# Reshaping an antibody against an HNH domain-containing protein

Our target is an HNH domain-containing protein from Betaproteobacteria.

Here is its sequence: MTTSLSRLRSVAFTRQSGRCFYCNVPMWQRDPAELIKKHKITVGQAKRLQCTGEHLQARCAGGATLQTNIVAACLYCNGTRHKSKRPLSPDKYKERIRRLMNAQRWHERWVFKHGLFK

And here is our starting antibody Fv, with each chain numbered sequentially: VH: QVQLVQSGAEVKETGESLNISCKVSGNSSTNYYISWVRQMPGNGLEWMGRINPFYGNTNYRPSFQGHVTISADKSTSTAYLQWRSLKASDTAMYYCAREDFTVKSSSYSIEADFIWGQGTMVTVSS VL: EIVMTQSPLTLPVTPGAPASISCRSSQSLLNSDGVNFLDWYLQKPGQSPQLLIYLASNRASGVPDRFSGSGSGTDFTLKISRVEAEDVGVYYCMQFKGGIDFGQGTRLEIK

A model of the two together, with the target as the first chain:
């Protein structure tokens, strides 16, 4: 099957109840309209929460595009992890983000104001 | 190897409270969701709800909302199903199940497996 | 909630004969990425359910190749090419596209 990343992302998204693997904020896959309406956020704000297929082990480090290596993560969490020179392991990255989110950090204040976390 | 070990069988009377548990052992790296599934005597499987033990968020089937409480203790890797006041119709086998999205830190991979506990029989007499 | 309807509800089978179980959903389980969110489970007498088929057509690890799943959208089928005595139990389809719903179960019996 040659379209495996979008299918794997879709399976991960569904198994995660539509929430980001790292920050637990709701995501959207194709149309942000429901998310925007429910949480009263802007289109620009919703873009940050677009669902992506996150490779737990990066492809350049030998990570495969397989269900065992793909989670659903929001654009911000995925993009930020891949900017690091020495990225944390997925478990440690998740725990760091959890601590920051519990302190209303990591995401901008509108995420917390509009009830997107918890 | 990941295992879900449930607390032992319960014999209770109507009106009593009950808390049954589901402990995840053999895995320290993932906490996606733990579901509770009811099976009434002679009947099929019925999903009740689930919890993400890492974040504590829950989802319930509407018919169970308010009747049971699903909770978790992340420090002990244990999920709970709780009743404040049992009814005779609560007599059933209760299973916990985990969607196995376990991240192995050494391999950076998720194990894709579906793991069920052994079940907890709850008998409620009037 | 998605209504999951299995047929037949009881399936007596002569050993060595094929078996076929139907599962129909009230809504499509196929998403825009071409994934069917349907699993099949077997619950043998006195045991917890065990996964047989995931995502409509993929055999779970350790499941004999006499089991196969097919279908898409709202209609799914589980087939056993040659039923053996160890296959006795109740078979459930389960949808997980929106929430989680099980079919009523199909009890497979040896006659």
């Amino acid at each position: 099957m040659t379209t495996s990343l979008s299918r794997l992302r879709s399976v991960a998204f569904t198994r995660q109840s539509g929430r980001c693997f790292y920050c637990n904020v709701p995501m959207w896959q194709r149309d942000p309209a429901e998310l925007i309406k429910k949480h009263k956020i802007t289109v620009g704000q919703a873009k940050r929460l677009q669902c992506t297929g996150e490779h737990l082990q990066a492809r350049c480090a030998g990570g495969a595009t397989l269900q065992t290596n793909i989670v659903a993560a929001c654009l911000y969490c995925n993009g930020t992890r891949h900017k690091s020179k020495r990225p944390l392991s997925p478990d440690k990255y998740k725990e760091r983000i959890r601590r920051l989110m519990n302190a209303q950090r990591w995401h901008e204040r509108w995420v917390f104001k509009h009830g997107l976390f918890k | 190897q990941v295992q879900l070990v449930q607390s032992g069988a319960e014999v209770k009377e109507t009106g009593e409270s009950l808390n049954i548990s589901c402990k995840v052992s053999g895995n320290s790296s993932t906490n996606y969701y733990i579901s509770w599934v009811r099976q009434m005597p002679g009947n099929g499987l019925e999903w009740m709800g689930r919890i993400n033990p890492f974040y504590g968020n829950t989802n319930y089937r509407p018919s169970f909302q308010g009747h049971v409480t699903i909770s978790a203790d992340k420090s002990t890797s244990t999920a709970y199903l709780q009743w404040r006041s049992l009814k005779a119709s609560d007599t059933a086998m209760y299973y916990c199940a985990r969607e196995d999205f376990t991240v192995k830190s050494s391999s950076y991979s998720i194990e894709a497996d579906f793991i069920w506990g052994q079940g907890t029989m709850v008998t409620v007499s009037s | 909630e998605i209504v999951m309807t299995q047929s037949p509800l009881t399936l007596p089978v002569t050993p060595g004969a094929p078996a076929s179980i139907s599962c129909r959903s009230s809504q499509s389980l196929l998403n825009s990425d071409g994934v069917n969110f349907l699993d099949w489970y077997l619950q043998k007498p006195g045991q917890s359910p065990q996964l047989l088929i995931y995502l409509a057509s993929n055999r779970a690890s350790g499941v004999p190749d006499r089991f196969s799943g097919s279908g898409s959208g709202t209609d799914f089928t589980l087939k056993i090419s040659r039923v053996e005595a160890e296959d006795v139990g109740v078979y459930y389809c389960m949808q997980f596209k929106g929430g989680i719903d099980f079919g009523q179960g199909t009890r497979l019996e040896i006659k």

Every structure and every effect on binding that follows is computed, with no experiment behind it.

## 1. Heavy-chain S106D and S109N

We begin in CDR-H3, where S106 has no steady contact and S109 only grazes target T68. This mutant scores far below the starting design, which remains our baseline. The model cannot place it confidently, so we have no new contacts to explain the loss.

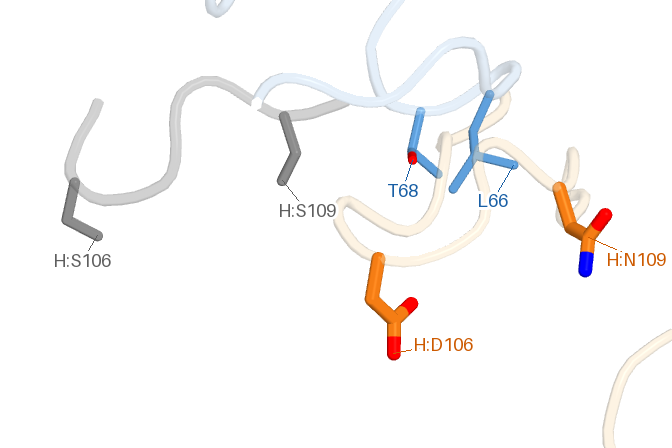
Heavy-chain S106D and S109N are overlaid on the baseline pose near target L66 and T68, with old side chains gray, new ones orange and target residues blue. These views use one predicted model apiece and draw its polar contacts as dashes; only those that persist from model to model count as bonds in the text.

## 2. Heavy-chain Y33F

Now we remove the hydroxyl from a CDR-H1 tyrosine that rests on target Q16. The result is a predicted gain, and this becomes the baseline. F33 still rests on Q16, while heavy-chain F114 loses contact with target R15. Perhaps the ring is all this spot needs, though the contacts do not explain the improvement.

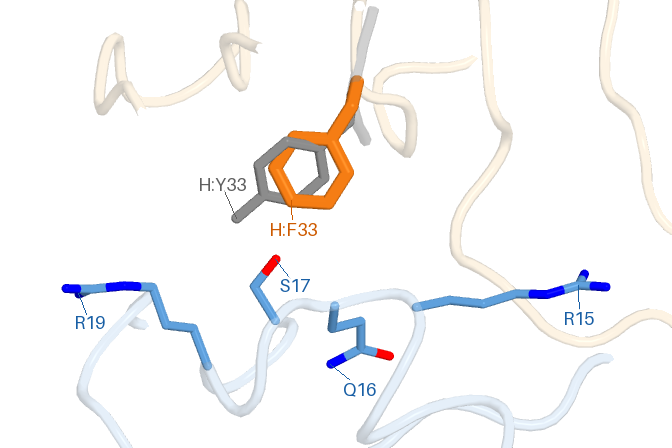
Heavy-chain Y33F is shown beside target R15, Q16, S17 and R19.

## 3. Heavy-chain E99D and E111Y

Of these two CDR-H3 glutamates, E99 has no steady partner on the target and E111 just brushes target R15. The pair is predicted to be beneficial, and we carry both forward.

D99 now forms a salt bridge with R15, while Y111 makes no lasting contact. In the same loop, D100 gains a backbone hydrogen bond to R15, and T102 and V103 settle against target N69 and I70, respectively. The shorter acid may position its charge better for the arginine, but we cannot credit either mutation alone.

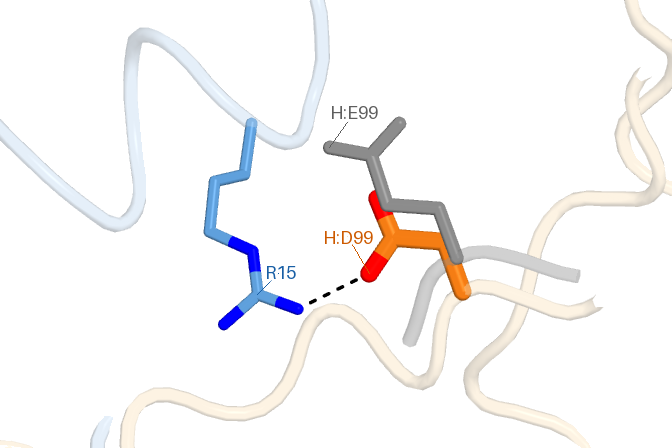
Heavy-chain E99D is shown with target R15.

## 4. Heavy-chain T102F and K104L

Staying in CDR-H3, T102 lies against target N69 and V71, and K104 against target Q67. Making both more hydrophobic is predicted to be neutral, so the baseline stands. F102 adds target F21 and L56 to its contacts, and L104 switches to N69, but heavy-chain V103 loses its packing on target I70. The gains and losses may simply cancel.

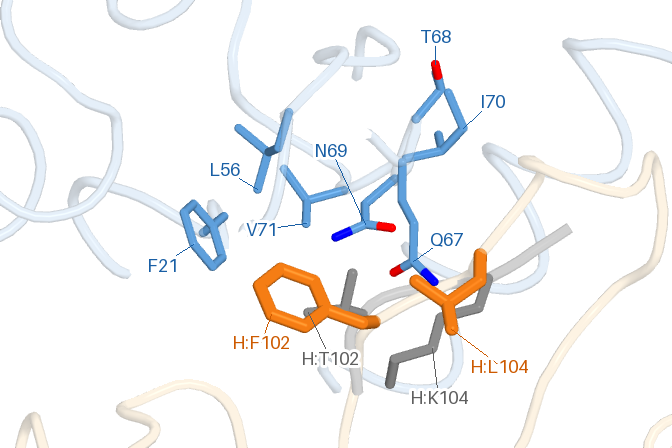
Heavy-chain T102F and K104L appear among target F21, L56 and Q67 through V71.

## 5. Heavy-chain T30W and S109N

T30, in CDR-H1, hydrogen-bonds to target K94, while S109 has no steady contact in this baseline. By the model, the mutant is more likely to bind, and we keep both mutations.

W30 packs against K94, and N109 stays off the target. Heavy-chain K74 and F101 gain packing on target R98 and R15, respectively, while heavy-chain N31 lets go of target F21 and K94. A broad indole against lysine's long side chain could outweigh the lost hydrogen bonds, although N109 might contribute indirectly.

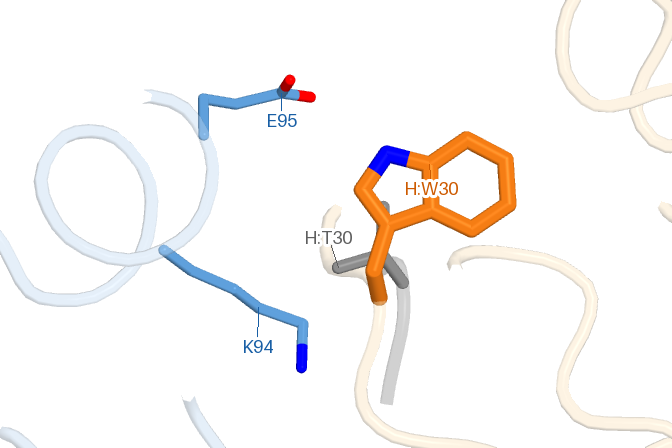
Heavy-chain T30W is shown beside target K94 and E95.

## 6. Heavy-chain I110V and light-chain V35I

Here we trim a CDR-H3 side chain that touches target L8 and extend a CDR-L1 side chain that touches target R7 and V11. The mutant scores about level with the baseline, which we retain. V110 hardly reaches L8, and I35 keeps the same partners, while light-chain D33 and G34 lose contacts with R7. These small hydrophobic changes may each matter little, or may offset each other.

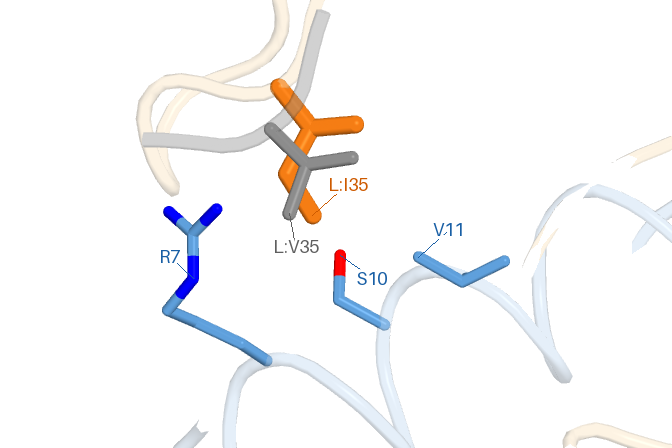
Light-chain V35I appears with target R7, S10 and V11.

## 7. Heavy-chain K104D and light-chain G98N

We reverse the charge of K104, which leans on target Q67, and give a side chain to G98, a CDR-L3 residue with no steady contact. The predicted loss is large, and neither is kept.

Neither new residue engages the target, and heavy-chain F101 and V103 lose their packing on target F21 and V11. Since leucine at 104 is tolerated in mutant 4, a long side chain may matter more than a positive charge. Replacing the glycine could also strain its loop.

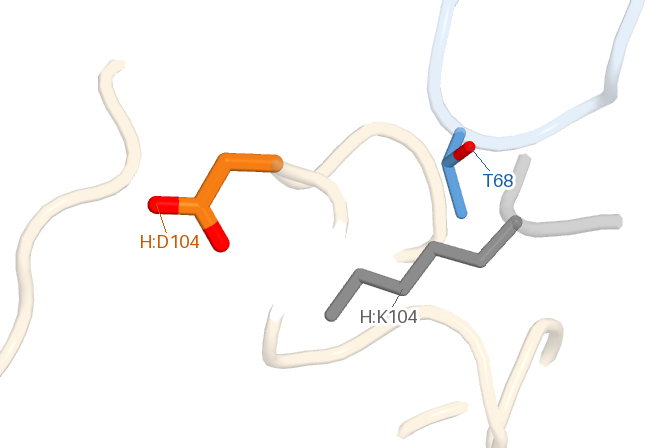
Heavy-chain K104D is shown near target T68, with the baseline antibody overlaid on the mutant's pose.

## 8. Heavy-chain Y55W

This CDR-H2 tyrosine hydrogen-bonds to the backbone of target Y22 and nestles against Y22, C23, N24, R98 and F117. Tryptophan is predicted to be tolerated, with no real advantage, so we stay with tyrosine. W55 gives up Y22, keeps the other partners and reaches target M101. Broad aromatic packing seems able to make up for the hydrogen bond.

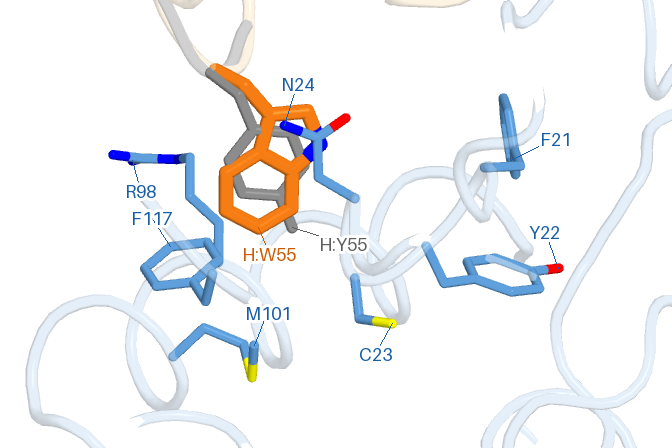
Heavy-chain Y55W appears among target F21 through N24, R98, M101 and F117.

## 9. Heavy-chain N52L and Y55G

Now we remove that same ring from the target patch around Y22 and F117, and also replace N52, which skims target N24. This mutant scores far below the baseline and is set aside.

The pose shifts. L52 meets target R19 and N24, and G55 makes a backbone hydrogen bond to R19, but heavy-chain N57 loses its bond to N24. Losing the aromatic packing is a plausible cause, though we cannot separate it from the leucine's effect.

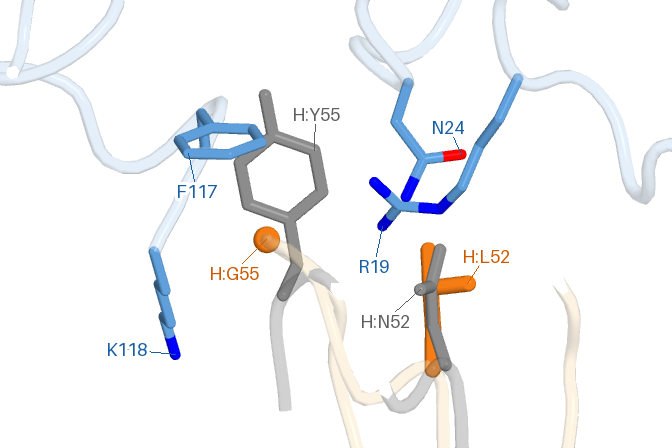
Heavy-chain N52L and Y55G are shown with target R19, N24, F117 and K118, with the baseline antibody overlaid on the mutant's pose.

## 10. Heavy-chain V103E

In our baseline, this CDR-H3 valine sits against target L8, V11 and A12, and its backbone hydrogen-bonds to that of target I70. Glutamate is predicted to be strongly deleterious, so valine stays.

E103 only grazes target T68. Its neighbours suffer too, as T102 leaves target V71 and S105 loses both target L8 and its backbone bond to T68. A charge probably cannot settle into this nonpolar patch, and so unseats the loop.

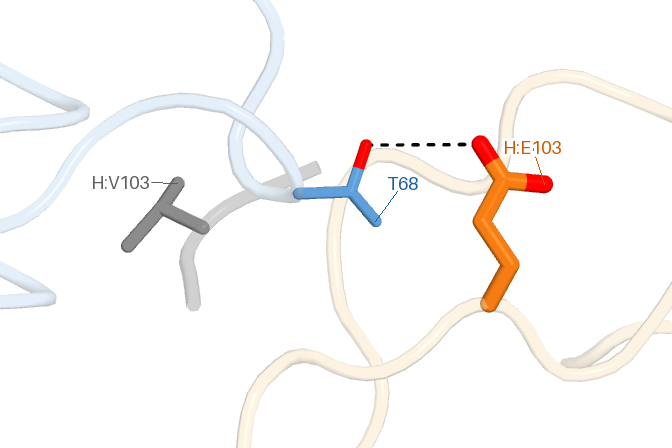
Heavy-chain V103E appears near target T68, with the baseline antibody overlaid on the mutant's pose.

## 11. Heavy-chain A112E

What about a glutamate in place of a CDR-H3 alanine that just reaches target R15? The prediction is neutral, and the baseline is unchanged. E112 also barely reaches R15 and forms no salt bridge, while contacts elsewhere are both gained and lost. Merely placing an acid near an arginine appears insufficient.

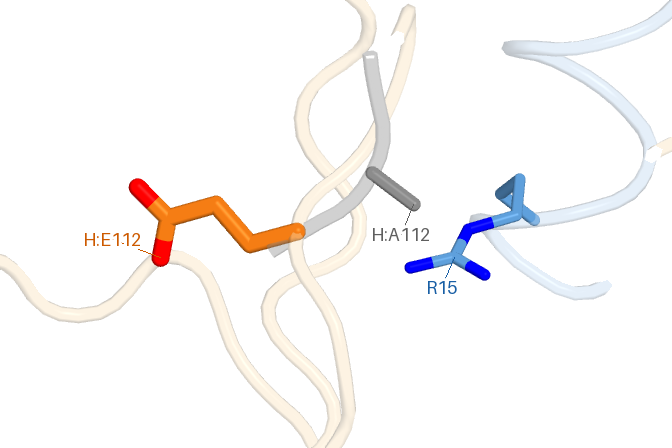
Heavy-chain A112E is shown with target R15.

## 12. Light-chain F37Y

We add a hydroxyl to a CDR-L1 ring that lies on target V11 and T14. The model finds this mutant less likely to bind, and we keep phenylalanine. Y37 holds the same partners, but light-chain N31 and D33 lose their hydrogen bonds to target S10 and S6. Accommodating the hydroxyl may nudge the loop away from this helix.

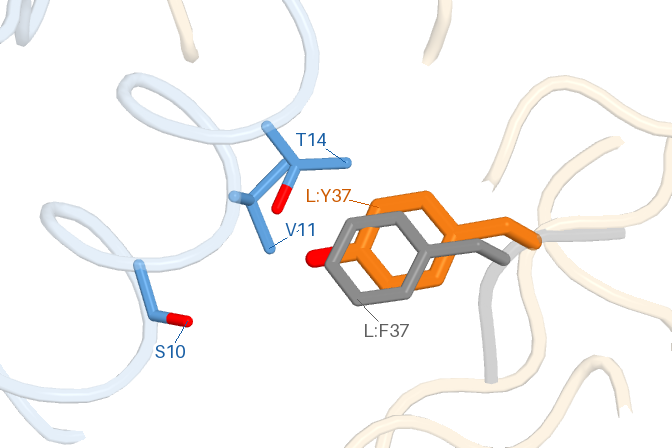
Light-chain F37Y appears beside target S10, V11 and T14.

## 13. Heavy-chain F33Y and light-chain V35Y

F33 rests on target Q16, and V35 on target R7 and V11. Putting tyrosine at both is predicted to be highly damaging, so the baseline holds.

Both retain their partners, and Y33 even hydrogen-bonds to the Q16 backbone, but contacts with target S6, V71 and E95 are lost elsewhere. Mutant 2 suggests that the reversion costs something, and a bulky ring at light-chain 35 may add to that by crowding the helix.

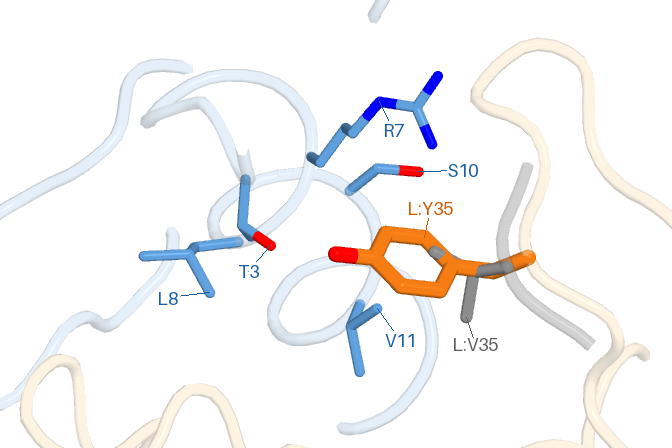
Light-chain V35Y is shown with target T3, R7, L8, S10 and V11.

## 14. Heavy-chain F33L and N57V

Here aliphatic side chains replace the ring on target Q16 and the CDR-H2 asparagine that hydrogen-bonds to target N24. We get a large predicted loss and keep neither. L33 merely brushes target R15 and S17, and V57 hardly touches N24. Leucine lacks the flat face and valine lacks the amide, so either could be responsible.

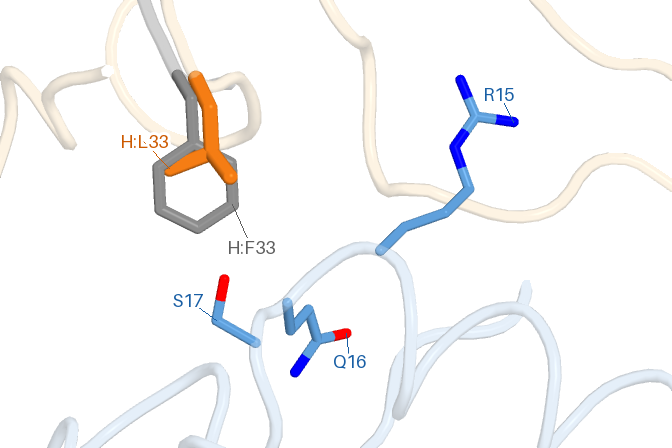
Heavy-chain F33L appears beside target R15, Q16 and S17.

## 15. Heavy-chain Y55R and light-chain F96Y

Y55 occupies the target patch that includes Y22, R98 and F117, while F96, in CDR-L3, lies against target R15. By the model, this mutant is far less likely to bind, and the baseline stays. No reliable pose emerges, so we can only speculate. Arginine might be repelled by R98, or the new hydroxyl might disturb the packing around R15.

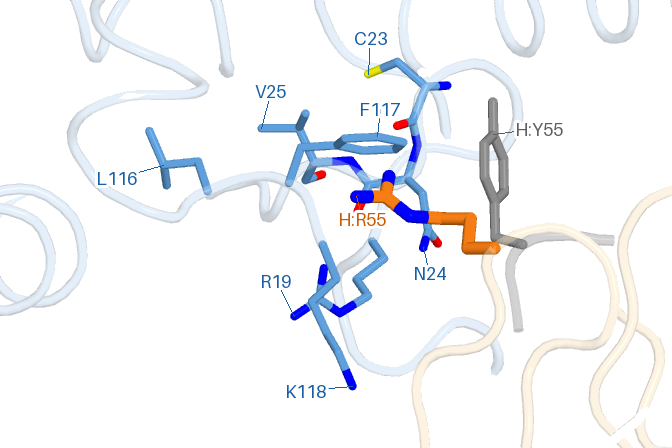
Heavy-chain Y55R is overlaid on the baseline pose near target R19, C23, N24, F117 and K118.

## What the predictions favor

Our best design is mutant 5, which scores far above the start and has a confidently predicted interface. It carries heavy-chain T30W, Y33F, E99D, S109N and E111Y, of which only Y33F is tested alone.

Here is its sequence: VH: QVQLVQSGAEVKETGESLNISCKVSGNSSWNYFISWVRQMPGNGLEWMGRINPFYGNTNYRPSFQGHVTISADKSTSTAYLQWRSLKASDTAMYYCARDDFTVKSSSYNIYADFIWGQGTMVTVSS VL: EIVMTQSPLTLPVTPGAPASISCRSSQSLLNSDGVNFLDWYLQKPGQSPQLLIYLASNRASGVPDRFSGSGSGTDFTLKISRVEAEDVGVYYCMQFKGGIDFGQGTRLEIK

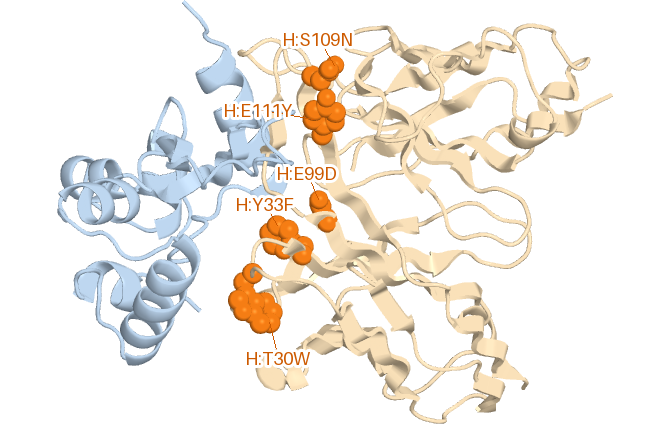
The whole final complex shows the target in pale blue, the antibody in pale orange and the mutated side chains as orange spheres.

So what does this target want? In the first two heavy-chain loops, the predictions favor aromatic faces: W30 and F54 on the target helix carrying K94, F33 on target Q16, and tyrosine or tryptophan at 55 against target C23, N24, R98 and F117. Alongside them, heavy-chain R50 and N57 supply hydrogen bonds to target S17 and N24.

In CDR-H3, they favor an acid placed to pair with target R15, as D99 is, and a compact nonpolar residue at 103 facing target L8, V11 and A12, with the loop's backbone bonded along the target strand at T68 and I70. On the light chain, they favor valine or isoleucine at 35 and phenylalanine at 37, both against target V11.

The clearest things to avoid, because single mutations show the predicted losses, are glutamate at heavy-chain 103 and tyrosine at light-chain 37. With less certainty, the paired mutations warn against removing the rings at heavy-chain 33 and 55, losing the amide at heavy-chain 57, placing aspartate at heavy-chain 104 or 106, and putting a large ring at light-chain 35.